# Side-chain swaps in a minibinder for phosphoribosyl-ATP diphosphatase

The target is bacterial phosphoribosyl-ATP diphosphatase.

Target sequence: MKKRLAAVKQFHTSFKLGISDDPIASLGDQKNRLRYELMKEENEEYLEAANNGDLTEVADALGDMLYVLCGTIIEHGLEHKIEAIFDEIQQSNMSKLDENGNPIYNKMGKVIKGPAYVKPNIAKALRD

Starting binder: DEEDFTPEERRDISVFKETGGKSKSIRRLAFFGLRRSRAEATSPETRARLQLMIEYLKENYGQ

Folding the sequences together gives this model.
């Protein structure tokens, strides 16, 4: 993860895109919209590529999503926190499983939270 | 035409080629940054250099 963020940070330096040392919730209306639109566009390109069975374009779309995501992380000042944030989410997701490591389903076939469920503590990850 | 750019500017063109050459989204980010820098520039010389870069990249790589 760190190598990808460093590469995208170089791009932000070259083109004077935002880099924040501190976590911030908003980039301002214009950049918030731009970041949303870029992610939406790559997600649409992914779906088209997957439906067309075009592996090269699937890889391109996923790579571009990752690139845009890394830039968004950098602009929000989360570069040094994103791994801890991910770990909180991963730990929480895996805590949804039963004692044998299996998903728990209701009678409608939907995955539900198990007895060991732990809510992710994103606020802690942001502080650290 | 790249000969008209400084070494720092040529490095930025190279980064553009390596990261955004084929990707529409990444090119949009680069142009957003350049256009914002041009709009915020207080020196006519800096504004002219940024305009030259923007026009070069548009002509050779599209928007």
């Amino acid at each position: 993860m760190k190598k990808r963020l460093a590469a995208v940070k170089q791009f932000h330096t070259s083109f004077k895109l935002g880099i924040s040392d501190d976590p911030i919730a908003s980039l301002g209306d214009q950049k918030n919209r731009l970041r949303y639109e870029l992610m939406k566009e790559e997600n649409e390109e992914y779906l088209e590529a997957a439906n067309n069975g075009d592996l090269t374009e699937v890889a391109d779309a996923l790579g571009d999503m990752l690139y845009v995501l890394c830039g968004t992380i950098i602009e929000h000042g989360l570069e040094h926190k994103i791994e801890a944030i991910f770990d909180e989410i991963q730990q929480s997701n895996m805590s949804k499983l039963d004692e044998n490591g299996n998903p728990i389903y209701n009678k409608m076939g939907k995955v539900i939270k198990g007895p060991a469920y732990v809510k992710p503590n994103i606020a802690k990850a942001l502080r650290d | 035409d790249e000969e008209d750019f400084t070494p720092e500017e040529r490095r930025d063109i190279s980064v553009f080629k390596e990261t955004g050459g084929k990707s529409k989204s990444i090119r949009r980010l680069a142009f957003f940054g350049l256009r914002r820098s041009r709009a915020e520039a207080t020196s006519p010389e800096t504004r002219a250099r940024l305009q030259l870069m923007i026009e070069y990249l548009k002509e050779n790589y599209g928007q």

Every structure and binding outcome here comes from computation, not experiment.

## Candidate 1

Q: What does S25Y/L34A do to the starting binder, the first baseline?

A: It is predicted to diminish binding, and no reliable complex emerges. In the baseline, binder Ser25 hydrogen-bonds to target Glu42, and binder Leu34 rests against target Phe15. Tyrosine may crowd the first site, while alanine may fall short of the second.

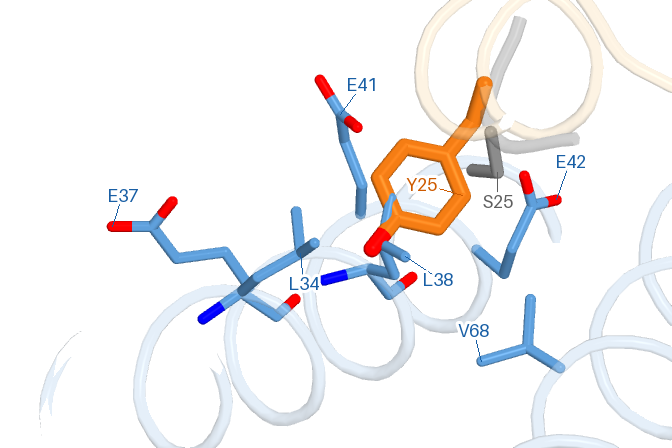
S25Y is overlaid on the baseline pose near target Glu41 and Glu42, with the old side chain gray, the new one orange and target residues blue. In every panel, a dashed line is a polar contact in that particular model; the description keeps to bonds found in a majority of the models.

## Candidate 2

Q: How does T19V/R36W fare?

A: Predicted binding is about the same, so the baseline stays. Binder Val19 keeps threonine's contacts with target Phe11 and Tyr67. Binder Trp36 lies against target Gln30 and Lys31, removing a like charge near Lys31 but losing arginine's hydrogen bond to the target's Lys16 backbone. These effects may cancel.

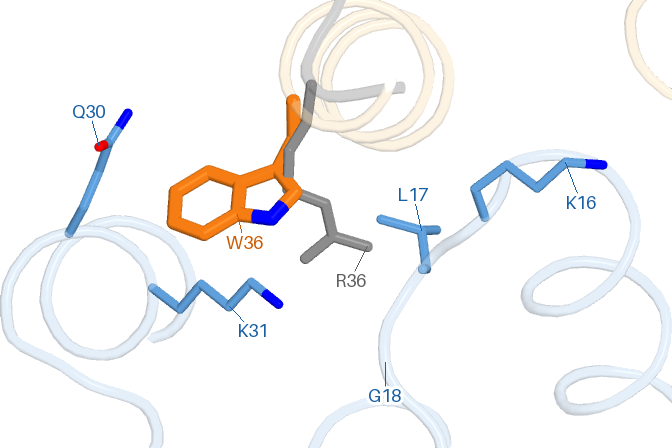
R36W is shown with target Lys16, Gln30 and Lys31.

## Candidate 3

Q: What follows from F16M/R28H/L57T?

A: The set is computed to be unfavorable, and its placement is uncertain. Binder Arg28 ordinarily forms salt bridges with target Glu37 and Glu41, which a shorter, mostly neutral histidine is unlikely to sustain. The other swaps alter residues beside target Phe15 and may share the blame.

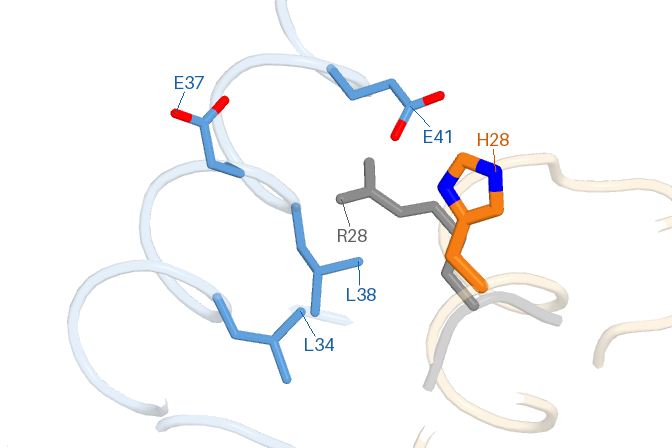
R28H appears with target Glu37, Leu38 and Glu41.

## Candidate 4

Q: What is the effect of L29E/A30Y/G33T?

A: These swaps are predicted to diminish binding, with no dependable pose. In the baseline, binder Leu29 and Ala30 together cover target Phe11, Phe15, Leu17 and Leu38, with binder Gly33 at the edge. Added charge and bulk probably fit this hydrophobic patch poorly.

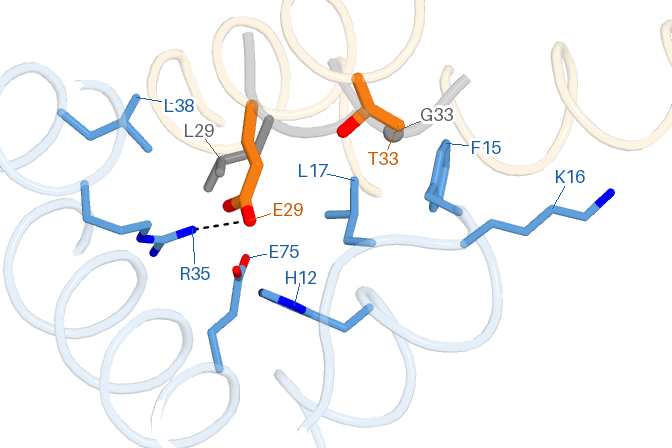
L29E and G33T are shown with target Phe15, Leu17, Arg35 and Leu38.

## Candidate 5

Q: How does F16S/S25L/R28T compare with the baseline?

A: It is computed to be unfavorable, and its contacts cannot be assigned. Serine lacks the ring that binder Phe16 sets against target Phe15, leucine cannot make binder Ser25's hydrogen bond, and threonine cannot replace binder Arg28's salt bridges. Any of these could matter.

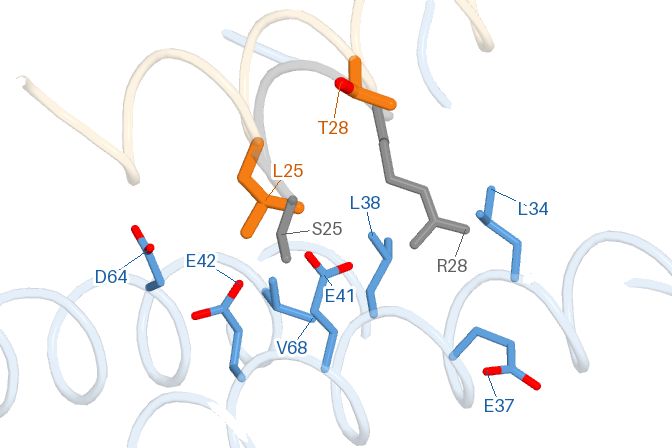
S25L and R28T appear with target Glu37, Glu41 and Glu42.

## Candidate 6

Q: What does L34M do on its own?

A: The swap is computed to be roughly neutral and is not kept. Binder Met34 meets target Phe15 as leucine does, suggesting that either hydrophobic chain serves. Binder Ser37 also comes into contact with target Lys16, without evident benefit.

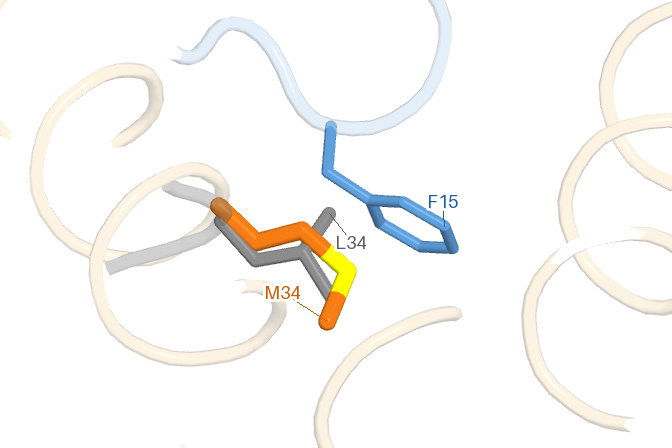
L34M is shown beside target Phe15.

## Candidate 7

Q: What happens with S37A?

A: It is predicted to boost binding and becomes the baseline. Binder Ser37 only grazes target Lys16, whereas Ala37 settles against it. Candidate 6 gains a similar contact without improving, so alanine's greater preference for helices may be part of the explanation.

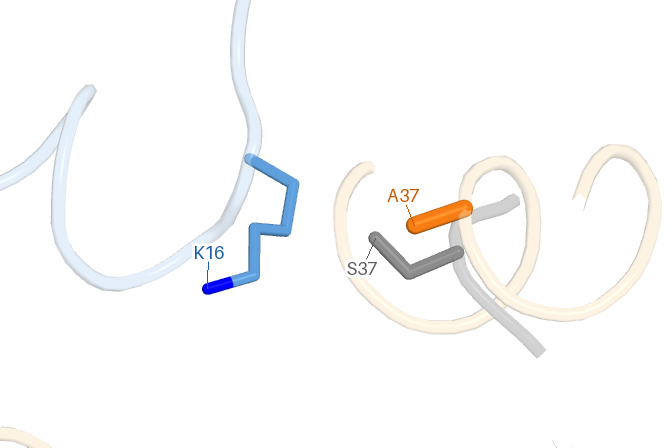
S37A is shown beside target Lys16.

## Candidate 8

Q: How does D12Y/F32L turn out?

A: The pair is predicted to diminish binding sharply, leaving no trustworthy pose. In the baseline, binder Asp12 hydrogen-bonds to target Ser14, and binder Phe32 spans target Gln30, Lys31 and Leu34. Tyrosine may disrupt that bond, and leucine may cover less surface.

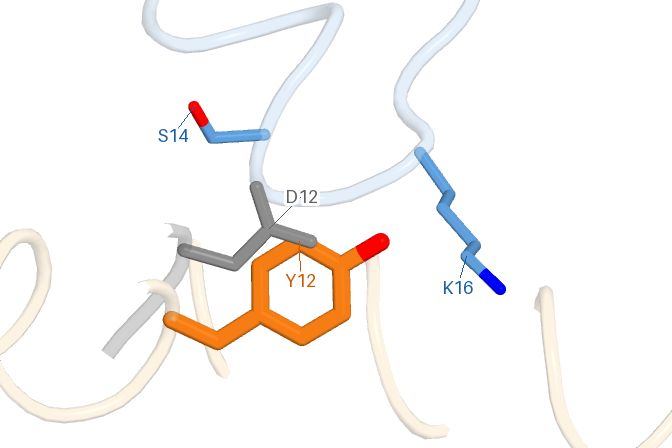
D12Y appears with target Ser14 and Lys16.

## Candidate 9

Q: What comes of R36E/E59N?

A: The pair is computed to be favorable, and both swaps carry forward. Binder Arg36 puts positive charge near target Lys31, while Glu36 merely brushes target Gln30. Reversing the charge plausibly helps, since simply removing it in candidate 2 brings no gain. Binder position 59 has no lasting contact either way, but an indirect contribution remains possible.

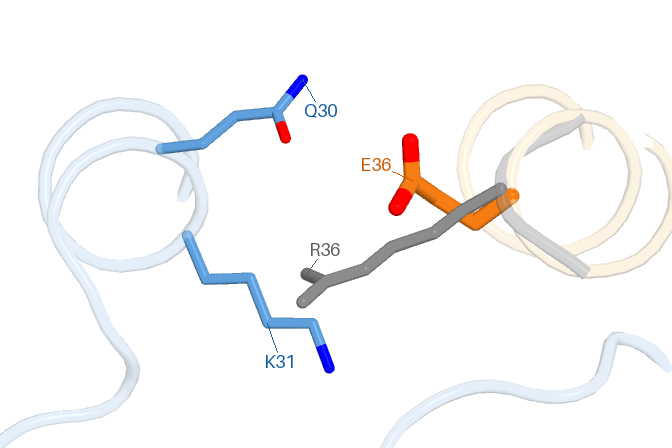
R36E is shown with target Gln30 and Lys31.

## Candidate 10

Q: What does P7A/V15L/G20A do in the binder's first helix?

A: Together the swaps are predicted to boost binding, and all join the baseline. Binder Leu15 keeps valine's contacts with target Phe11 and Phe15 and also reaches target Gln10. Binder positions 7 and 20 stay off the interface, though alanines may steady the helix, so the credit cannot be divided.

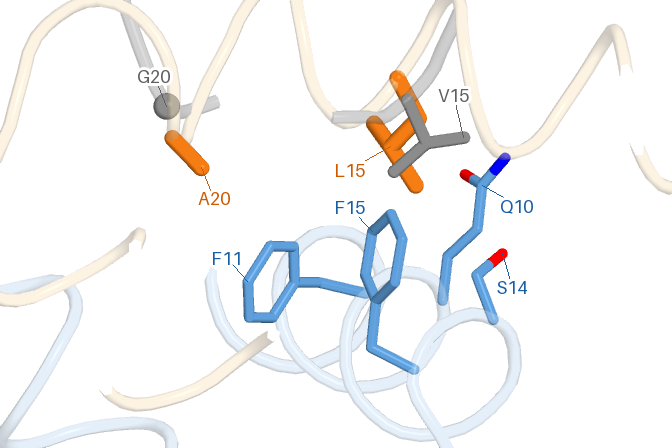
V15L and G20A appear with target Gln10, Phe11 and Phe15.

## Candidate 11

Q: How does the binder respond to D12N/R28K/L57K?

A: The combination is computed to be strongly unfavorable. Binder Lys28 retains the salt bridge to target Glu41 but not Glu37, perhaps because it lacks arginine's broad charged tip. Binder Asn12 bonds to the backbone of target Ser14, and binder Lys57 remains peripheral. Elsewhere, binder Leu15 loses target Gln10 and Phe11, and binder Ala30 also loses Phe11.

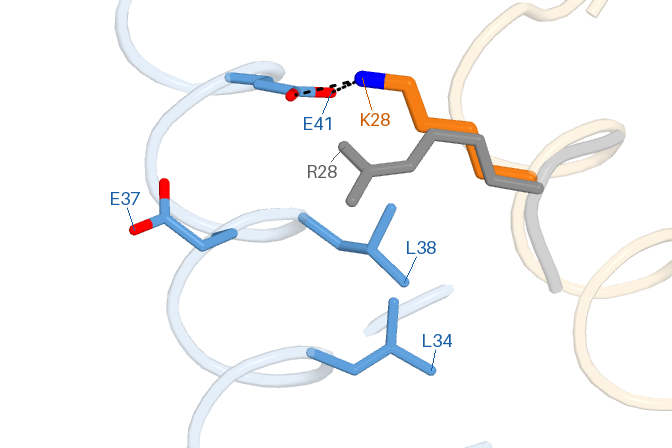
R28K is shown with target Glu37, Leu38 and Glu41.

## Candidate 12

Q: What is the result of S25G/A30S/A37S?

A: It is predicted to diminish binding greatly, and no clear binding mode appears. Glycine removes the hydroxyl that binder Ser25 offers target Glu42. A30S adds polarity where alanine meets target Phe11 and Phe15, and A37S undoes an earlier gain. Each may contribute.

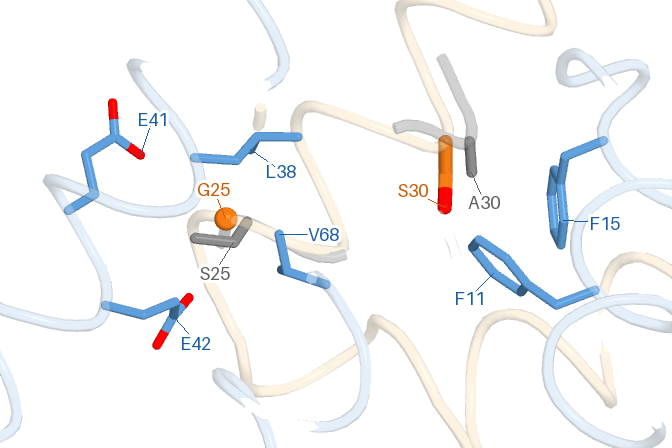
S25G and A30S appear with target Phe11, Phe15 and Glu42.

## Candidate 13

Q: Where does D12T/T19I/S25F lead?

A: This candidate is computed to be highly unfavorable. Binder Phe25 touches target Leu38, Glu41, Glu42, Asp64 and Val68, binder Ile19 adds target Phe15, and binder Glu8 gains a salt bridge to target Lys16. Yet the hydrogen bonds to target Ser14 and Glu42 vanish, along with binder Arg28's bridge to target Glu37 and binder Leu15's contacts with target Gln10 and Phe11. A ring among acidic groups seems a poor substitute for polar bonds.

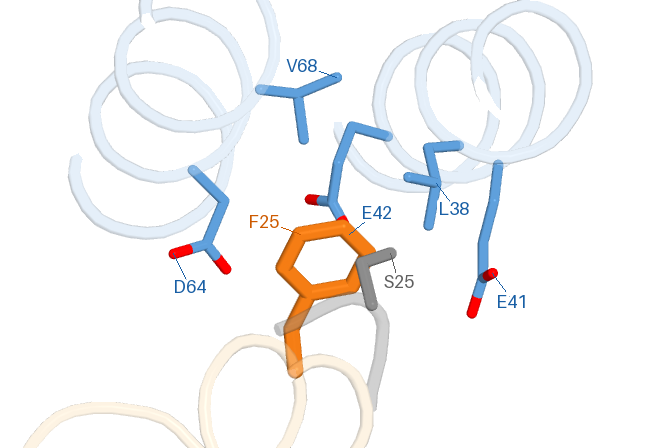
S25F is shown with target Leu38, Glu41, Glu42, Asp64 and Val68.

## Candidate 14

Q: What about I26A/A30W/G33E?

A: The swaps are predicted to diminish binding severely, and the pose is unresolved. Alanine trims binder Ile26, which otherwise leans on target Phe11 and Tyr67. Tryptophan and glutamate may also overfill the space around target Phe15, where the baseline's Ala30 and Gly33 sit.

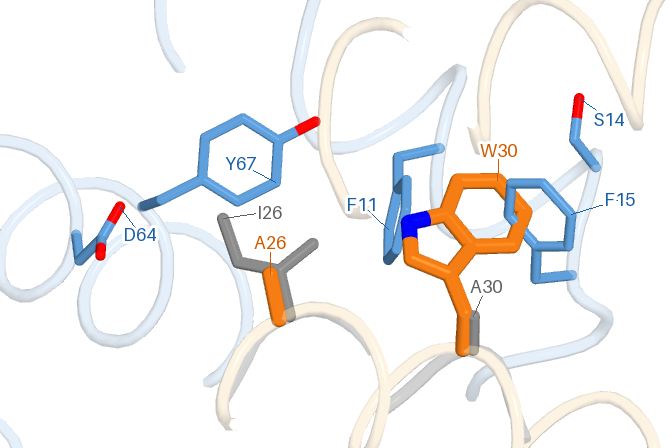
I26A and A30W are overlaid on the baseline pose near target Phe11, Phe15 and Tyr67.

## Candidate 15

Q: How does E8Q fare alone?

A: Predicted binding is essentially unchanged, and the baseline stands. Neither residue at binder position 8 engages the target consistently, so this charge appears dispensable. Binder Leu29 picks up target Arg35 with no clear effect.

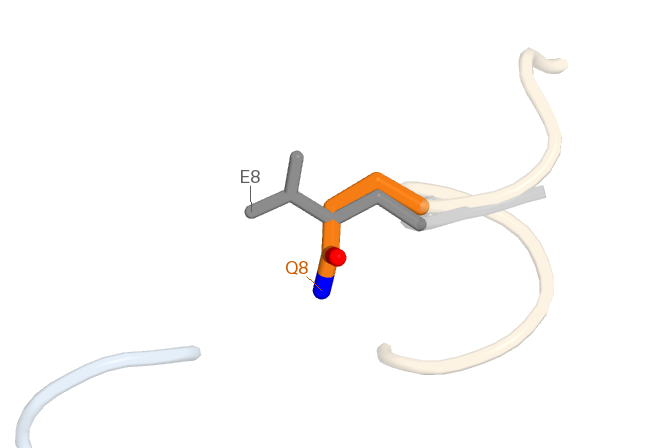
E8Q is shown with no target residue close enough to draw.

## Candidate 16

Q: What does T19W/A30Y/G33L/L34Y bring?

A: The result is computed to be very unfavorable, with no convincing placement. In the baseline, these binder positions line target Phe11 and Phe15, and binder Leu34 shares a backbone-to-backbone hydrogen bond with Phe15. Enlarging them all probably prevents such a close approach.

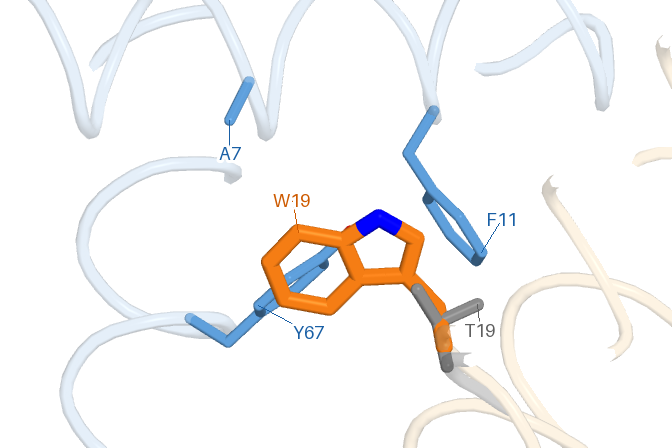
T19W is overlaid on the baseline pose near target Ala7, Phe11 and Tyr67.

## Candidate 17

Q: What is the outcome of A37F/L57R?

A: The pair is predicted to diminish binding steeply, and its new contacts are unknown. Phenylalanine may be too large where binder Ala37 meets target Lys16, while arginine brings charge near target Phe15. Neither explanation is tested separately.

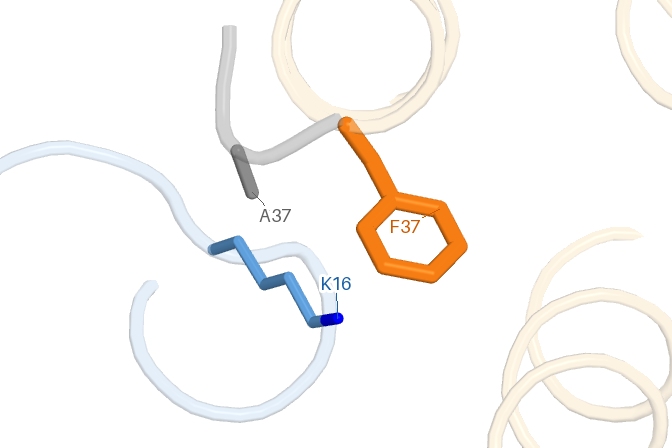
A37F is shown beside target Lys16.

## Candidate 18

Q: How does S23D/L29I/L34E/L50N perform?

A: It is computed to be markedly unfavorable and yields no credible complex. Binder Ser23 normally hydrogen-bonds to target Asp64, which would likely repel aspartate, and L34E puts charge beside target Phe15. Reshaping binder Leu29, which contacts target Leu17 and Leu38, or making the peripheral binder Leu50 polar may add to the cost.

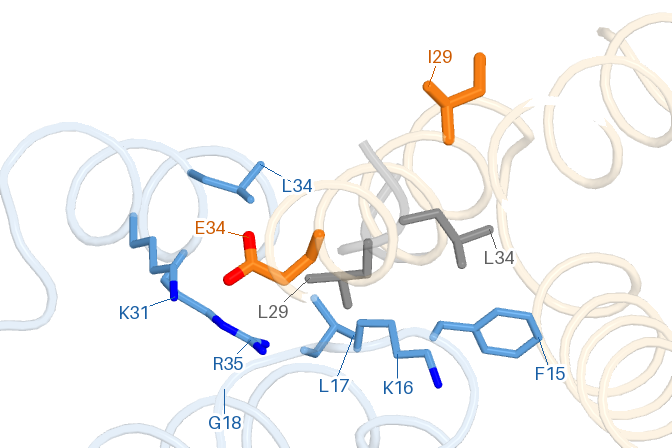
L34E and L29I are overlaid on the baseline pose near target Phe15, Leu17 and Arg35.

## Candidate 19

Q: What happens with E18D/A41S/E55D/L57Y?

A: The set is predicted to boost binding, and every swap is kept. Binder Tyr57 rests against target Phe15, which leucine only skims, while the other swapped positions make no persistent contact. Binder Leu29 gains target Arg35, and binder Leu15 loses target Phe11. The new aromatic contact is a plausible cause, though it is not isolated.

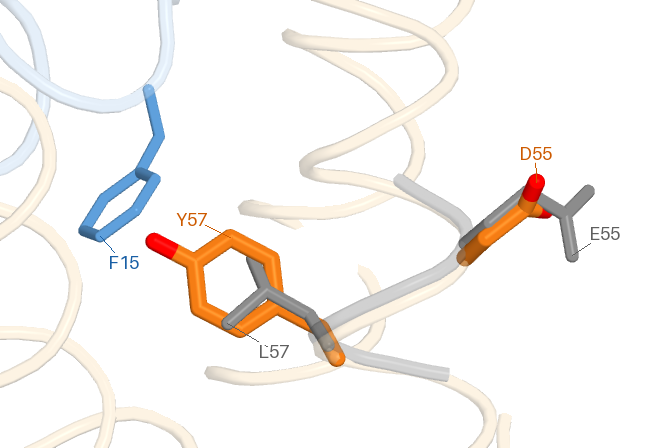
L57Y and E55D appear with target Phe15.

## What the target wants from a binder

Candidate 19 is the best design overall, with predicted binding far better than the start. It carries P7A/V15L/E18D/G20A/R36E/S37A/A41S/E55D/L57Y/E59N.

Final sequence: DEEDFTAEERRDISLFKDTAGKSKSIRRLAFFGLREARAESTSPETRARLQLMIDYYKNNYGQ

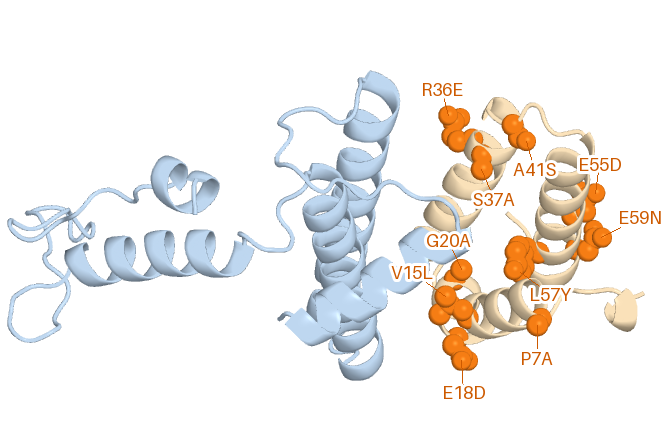
The whole final complex shows the target in pale blue and the binder in pale orange, with side chains that differ from the start as orange spheres.

The predictions favor hydrophobic cover over target Phe11 and Phe15, supplied by binder Leu15, Phe16, Thr19, Ile26, Ala30, Leu34 and Tyr57. Binder Leu29 and Phe32 extend the packing to the target helix bearing Lys31 and Leu38. Methionine is tolerated at binder position 34, while small residues appear preferable at 30, 33 and 37.

Facing the target's acidic patch, they favor binder Arg28 for target Glu37 and Glu41, and small hydrogen-bond donors, binder Ser23 and Ser25, for target Asp64 and Glu42. Elsewhere, binder Asp12 suits target Ser14, and glutamate appears preferable to arginine at binder position 36, near target Lys31.

Most swaps come in groups, so these preferences are largely inferred, and S37A is the only gain isolated. On that evidence, the predictions favor avoiding bulk at binder positions 25, 30, 33 and 37, charge against the hydrophobic patch, an acid facing target Asp64, and any trade of the polar anchors for extra packing.